# Side-chain replacements in a minibinder for a CPCC domain

The site on this cysteine-rich CPCC domain-containing protein posed a mixed chemical problem. Its strands and loops placed acidic and polar groups, which are costly to strip of water, beside nonpolar side chains that favor burial.

Target sequence: MEPDGNPASRELGFCPCCGYQSLPEDQPGSYEVCPVCDWMDDPVQFHNPAYVGDTNHVSLAEARENFGEHGACTPEAASDTRDPREDERRDPNWPYEG

Starting binder, a helical protein of 92 residues: SRRRAREVEDRAYRILKLFVKARQDPGRKAEYMREIRELAREVEPLLSPDERRLFREMIRFLISNFDSLNKAVVEEFLARQRELLAMIRAAD

A model of the two together, with the target as the first chain:
Amino acid sequence: MEPDGNPASRELGFCPCCGYQSLPEDQPGSYEVCPVCDWMDDPVQFHNPAYVGDTNHVSLAEARENFGEHGACTPEAASDTRDPREDERRDPNWPYEG
Amino acid sequence: SRRRAREVEDRAYRILKLFVKARQDPGRKAEYMREIRELAREVEPLLSPDERRLFREMIRFLISNFDSLNKAVVEEFLARQRELLAMIRAAD
């Protein structure tokens, strides 16, 4: 079962968009930028995955789909990303495809 | 067309992300700062004098708070961005 905005995963450093452990350990909504997918950790979008807002220009739900298709939170961000490092494991309970 | 507001919004957001990335990764700070300057140069011609003054204040705010760039600083920048976009939309 998919956790609805699971704070525990985010607190352990798992990016809510790509699932890789690429963010500093912190509370959700830190505004850190994920180096793997370029998602900015927006507190409103963390708690409302369908919300588009002023920051990322796409919802978290759409960003997750974009990552599966393009390797980035938006197609335009693909030039600003990198592959996860060896120590940036993916959340073992990551429920999204791609 | 609402193209002017979108072009400014997109670039202001990219500037914010680059400041955050420069704080996260000091080894590439010079590279990120160069990109910020290029984006700012692209934004300036899109703005009226009053809009440009606010935009420059937004950039100076991030520079002044770079060493303590945190959630509150980002939220203040986003509030100023909303003000700038409202000015642009009112003028269009």

All structures and outcomes were predictions about the interface, untested by experiment. Each step modified the baseline, the best design up to that point. Target residues are labelled as such, and all others belong to the binder.

## 1. D10S

D10, on helix 1, only grazed target H57. Serine left the ranking essentially unchanged and was not adopted. It made no stable contact, suggesting that the position contributed little here.

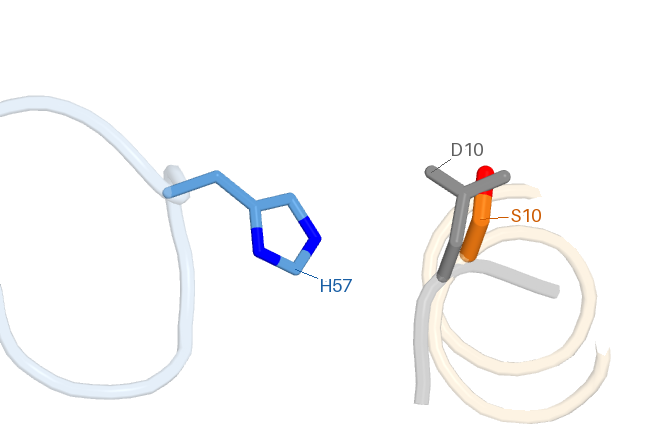
D10S near target H57, with the old side chain gray, the new one orange and the target blue. Only one of the repeated predictions is pictured each time, with dashes for its possible hydrogen bonds; the discussion ignores those that don't recur across predictions.

## 2. Q24K+K71F

Q24, on helix 1, touched target E32 and hydrogen-bonded to the backbone of target V33, while K71, on helix 4, rested against target Y31. The pair ranked lower. K24 traded its backbone bond for a salt bridge with target E32, and F71 still met the tyrosine. That trade may have been unfavorable, though neither replacement was isolated.

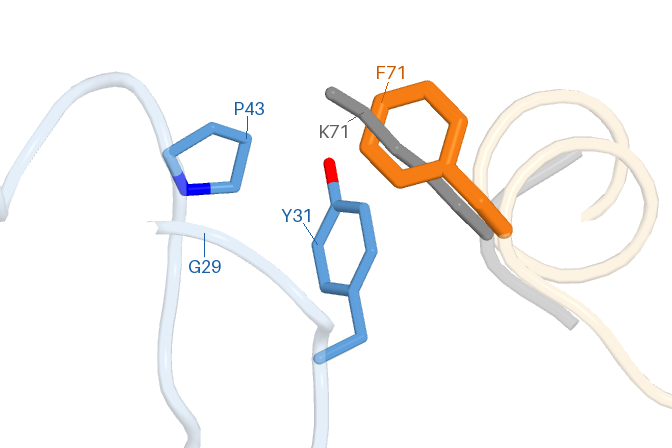
K71F with target G29, Y31 and P43.

## 3. K17M

K17, on helix 1, touched target V33 and engaged both the carboxylate and backbone of target D38. The predicted effect was strongly negative. No reliable binding arrangement emerged, plausibly because methionine lacks the charged, hydrogen-bonding tip of lysine.

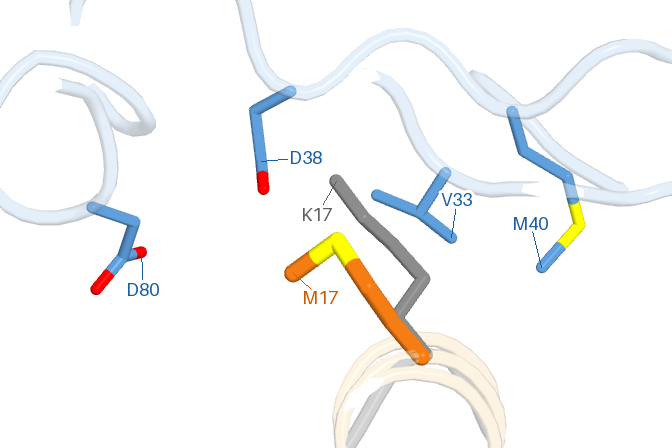
K17M laid onto the earlier pose, with target V33, D38 and M40.

## 4. L16I+V20S+Q24Y

Along helix 1, L16 contacted target M40, V20 met target V33, and Q24 bonded to that valine's backbone. This variant ranked far lower. I16 and S20 merely brushed the surface, Y24 touched target E32 without the backbone bond, and Y13 lost its hydrogen bond to target N56. Looser packing and lost bonds probably both contributed.

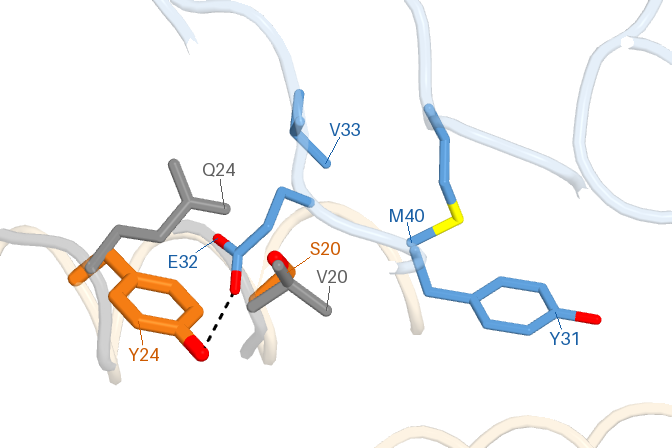
V20S+Q24Y with target Y31, E32, V33 and M40.

## 5. V20N+K21N+V74F

V20 and K21 lay against target V33, K21 also paired with target D38, and V74, on helix 4, touched target Y31. The result was a much poorer predicted binder that could not be docked with confidence. Added polarity, lost charge or extra bulk could each have been responsible.

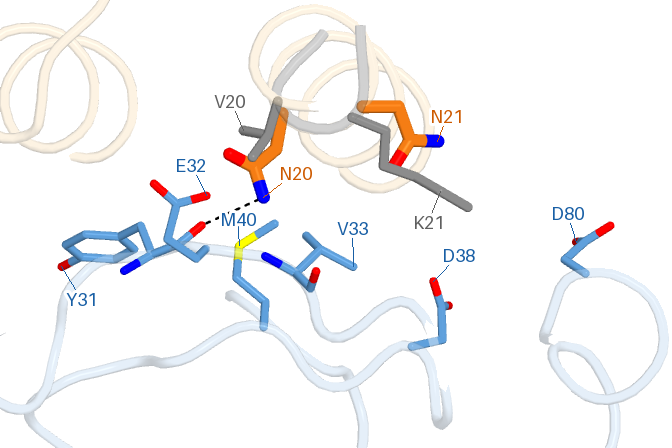
V20N+K21N with target V33, D38 and M40.

## 6. L78W

L78, on helix 4, nestled against target Y31 and T55. Tryptophan underperformed in silico. It hydrogen-bonded to target T55 but left target Y31, and Y13 lost its bond to target N56. The larger ring may have fitted this space less well.

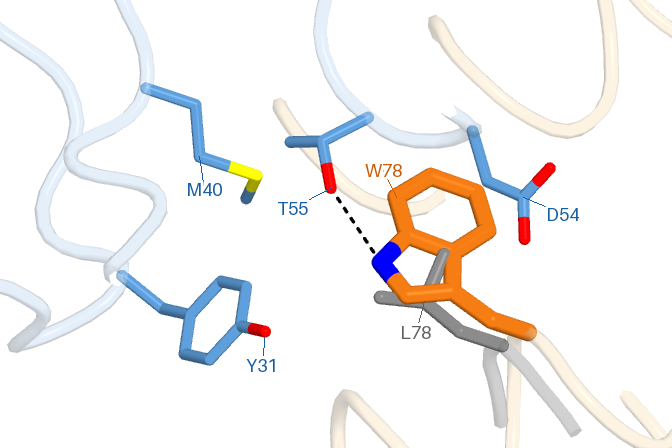
L78W with target Y31, D54 and T55.

## 7. E35R

E35, on helix 2, had no persistent target contact. With arginine, the design ranked far higher and became the baseline. R35 formed a salt bridge with target D80, and the charge reversal probably also suited the acidic target more broadly.

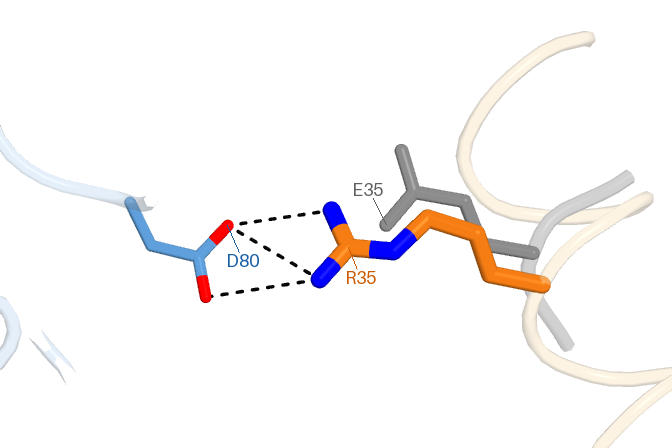
E35R with target D80.

## 8. L16V+K71M

L16 leaned on target M40, and K71 on target Y31. The predicted effect was negative. M71 preserved its contact, but the shorter V16 scarcely reached target M40, which Y13 also ceased to touch. Reduced cover of that methionine was a likely cause, although the lost charge could have mattered.

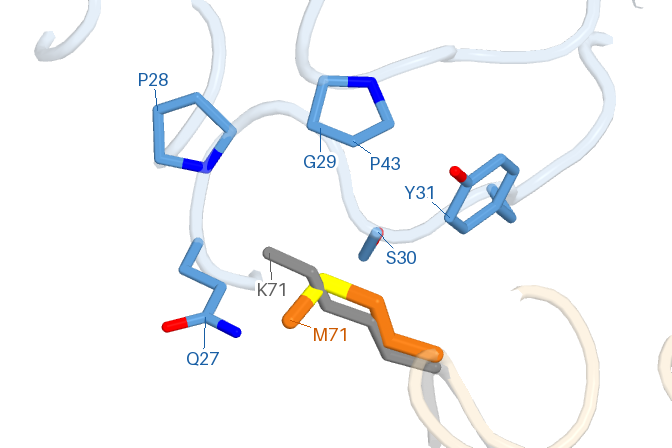
K71M with target G29, S30 and Y31.

## 9. E9Y+E75D

E9, on helix 1, sat near the similarly charged target D54, and E75, on helix 4, touched target Y31. The variant ranked lower. Y9 reached target D54, H57 and the backbone of target T55, while D75 hydrogen-bonded to target Y31. Y13 lost contact with target M40, but these mixed changes offered no clear explanation.

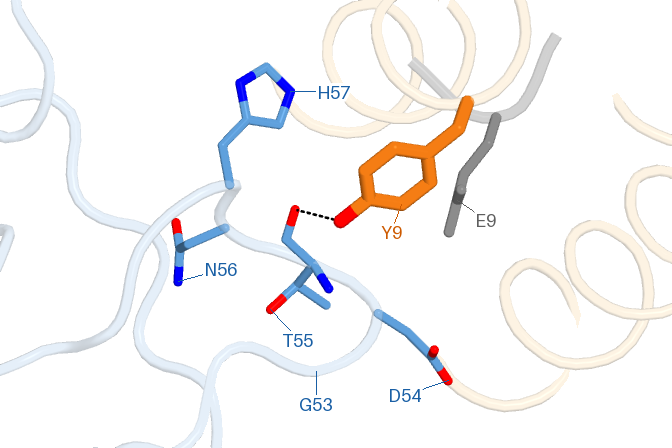
E9Y with target D54, T55 and H57.

## 10. K17R+I63Q+Q81K

K17 engaged target V33, D38 and M40; I63, on helix 3, had no lasting target partner; and Q81, on helix 4, skimmed target D54. The combination outperformed the baseline in silico and was carried forward.

R17 kept the salt bridge and backbone bond to target D38 and bonded to target N56, as Y13 had before. K81 bonded to the backbone of target D54, E9 to target H57, and E75 to target Y31. This richer hydrogen bonding probably helped, but no single replacement could be credited.

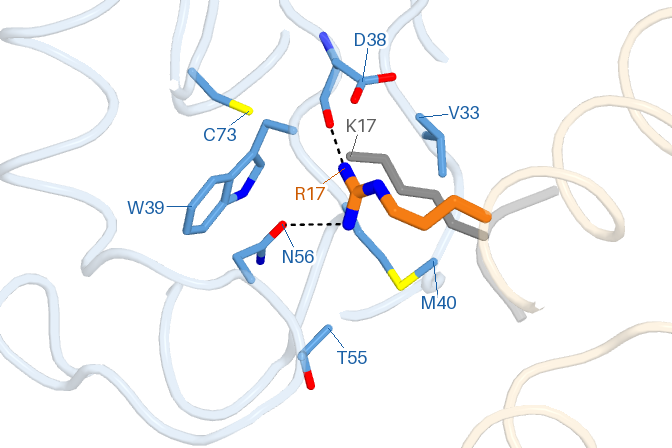
K17R with target D38, M40 and N56.

## 11. R17H+E75M

R17 linked target D38, M40 and N56, while E75 hydrogen-bonded to target Y31. Replacing both gave a poorer predicted binder. H17 retained the backbone bond to target D38 but lost the salt bridge and the link to target N56, and M75 offered only nonpolar contact. Histidine, shorter and mostly neutral, probably substituted incompletely for arginine.

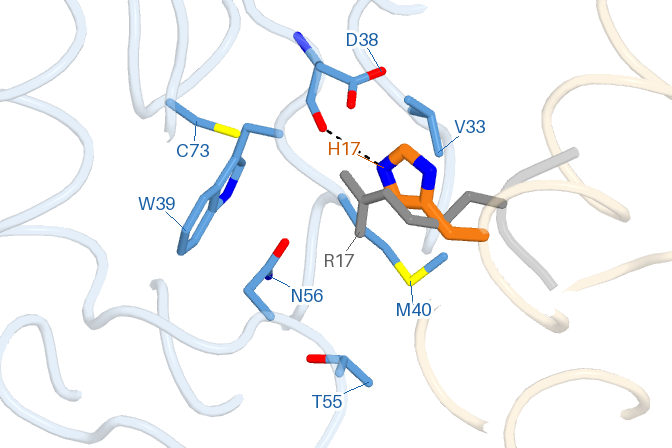
R17H with target V33, D38, M40 and N56.

## 12. E9D

E9 lay against target H57 and hydrogen-bonded to it. Aspartate ranked lower. D9 hardly reached the histidine, suggesting that length mattered in this baseline, since the charge was unchanged.

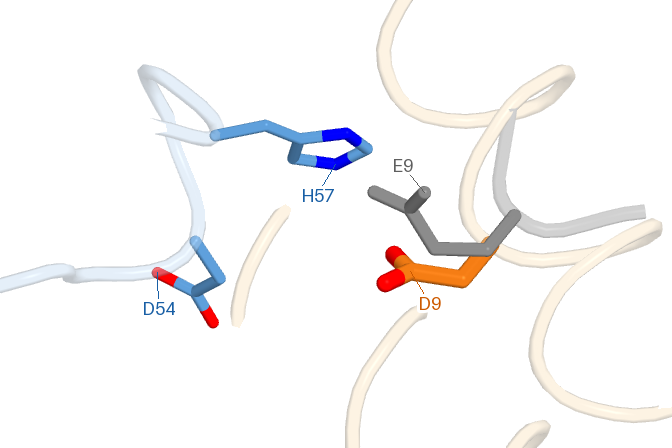
E9D with target D54 and H57.

## 13. K21E

K21 touched target V33 and formed a salt bridge with target D38. Reversing its charge had a strongly negative predicted effect. E21 still met the valine but placed a carboxylate beside the aspartate, presumably turning attraction into repulsion.

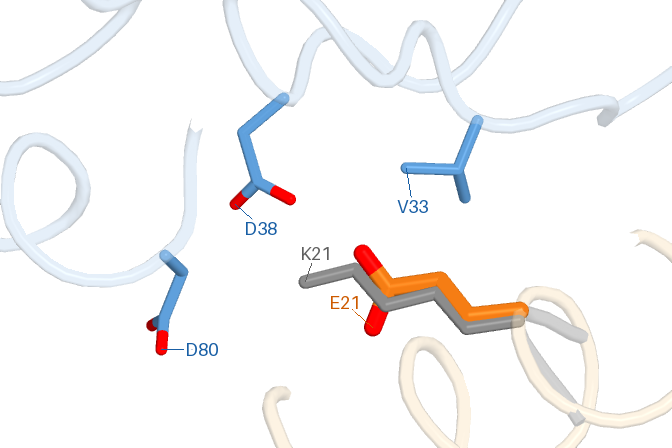
K21E with target V33, D38 and D80.

## 14. K21M+K81H

K21 paired with target D38, and K81 bonded to the backbone of target D54. This design underperformed in silico. M21 kept only the contact with target V33, H81 disengaged, and E9 lost target H57. Removing positive groups near target acids was the likely cost.

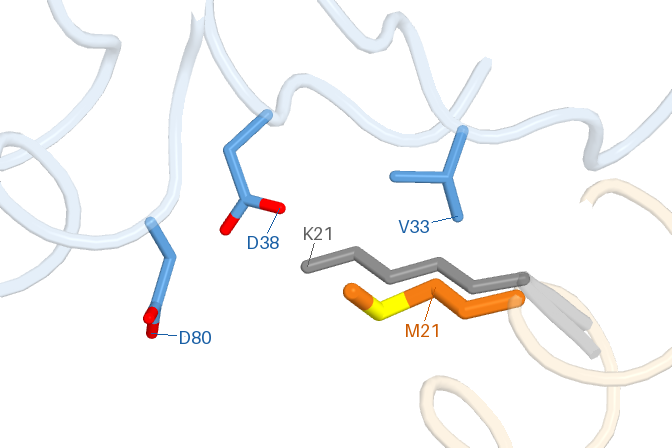
K21M with target V33, D38 and D80.

## 15. V20L+K71E+K81H

V20 contacted target V33, K71 target Y31, and K81 the backbone of target D54. Together the replacements ranked far lower. L20 additionally reached target M40 and E71 stayed against the tyrosine, but H81 lost the backbone bond. That loss and a more negative binder may have outweighed any packing gain.

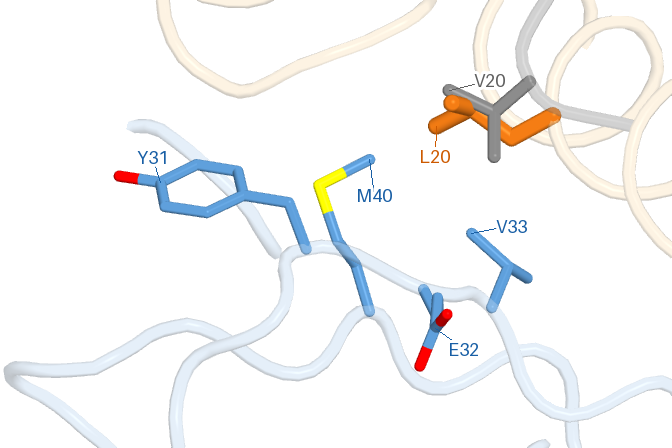
V20L with target V33 and M40.

## 16. R17M+K21S+L78F

R17 and K21 both formed salt bridges with target D38, while L78 lightly touched target Y31, D54 and T55. The variant was a far poorer predicted binder, and its placement was uncertain. Losing both partners of target D38 was a plausible cause, consistent with step 3.

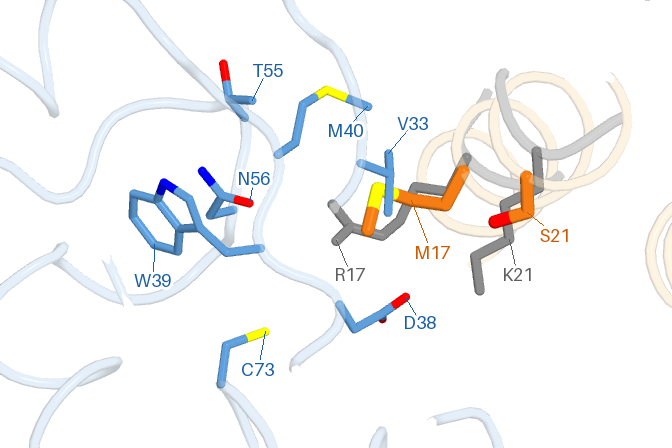
R17M+K21S with target V33, D38 and M40.

## 17. Y13K+S64D

Y13, on helix 1, lay along target T55, N56 and H57, whereas S64, on helix 3, made no sustained contact. The predicted effect was positive, and this became the baseline. K13 kept those loop contacts, added target D54 and hydrogen-bonded to the backbones of target G53 and N56. D10 took over from E9 in bonding to target H57. Since D64 remained outside the interface, lysine's fit to the loop carbonyls was the likelier explanation, though it was not tested alone.

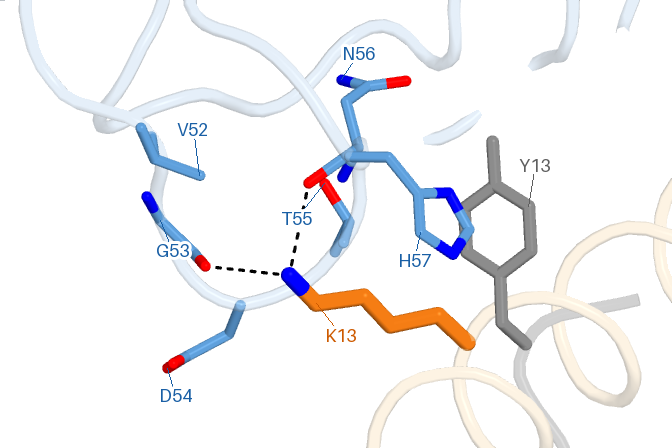
Y13K with the target loop from V52 to H57.

## 18. V20K+E75L

V20 covered target V33 and M40, and E75 hydrogen-bonded to target Y31. The ranking hardly moved, so the baseline stood. K20 exchanged nonpolar contacts for a salt bridge with target E32, and L75 touched the tyrosine without bonding. Gains and losses may have cancelled.

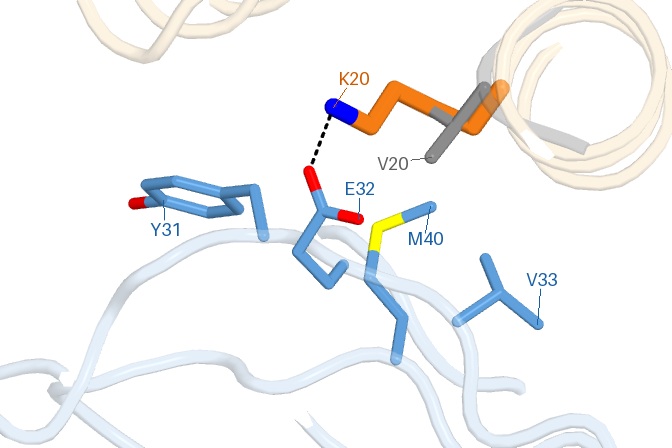
V20K with target E32, V33 and M40.

## The resulting design and the target's preferences

The best design came from step 17. It carried Y13K+K17R+E35R+I63Q+S64D+Q81K and ranked far higher than the start, with a confidently predicted interface.

Final sequence: SRRRAREVEDRAKRILRLFVKARQDPGRKAEYMRRIRELAREVEPLLSPDERRLFREMIRFLQDNFDSLNKAVVEEFLARKRELLAMIRAAD

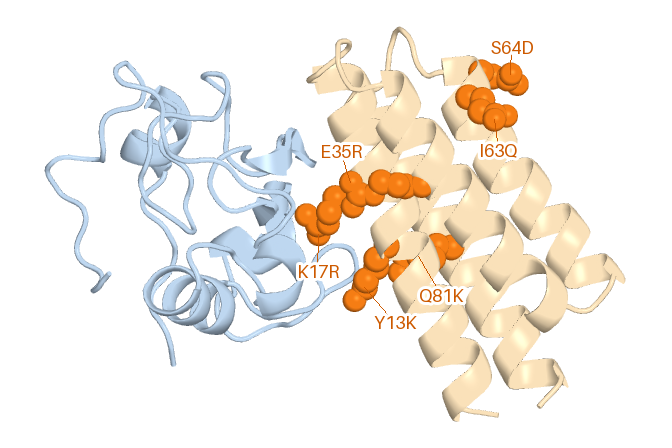
The final complex, with the target pale blue, the binder pale orange and the changed side chains as orange spheres.

The predictions favored long, positive side chains with specific partners: K21 for target D38, R35 for target D80, K13 for the target loop backbone, and K81 and R82 for target D54. Position 17 suited lysine or arginine. In the final model, R17 bonded to target N56 and the backbones of target D38 and T55, without its earlier salt bridge.

They also favored keeping moderately sized nonpolar residues, with L16 and V20 over target M40 and V33, and V74 and L78 against target Y31, although position 20 tolerated lysine alongside E75L. D10, Q24 and E75 supplied hydrogen bonds to target H57, the backbone of target V33 and target Y31, respectively.

The clearest things to avoid were methionine at 17, an acid at 21 and tryptophan at 78. Combined replacements also argued against isoleucine or valine at 16 and histidine at 81. A new contact did not guarantee better predicted binding, particularly when it displaced an existing one.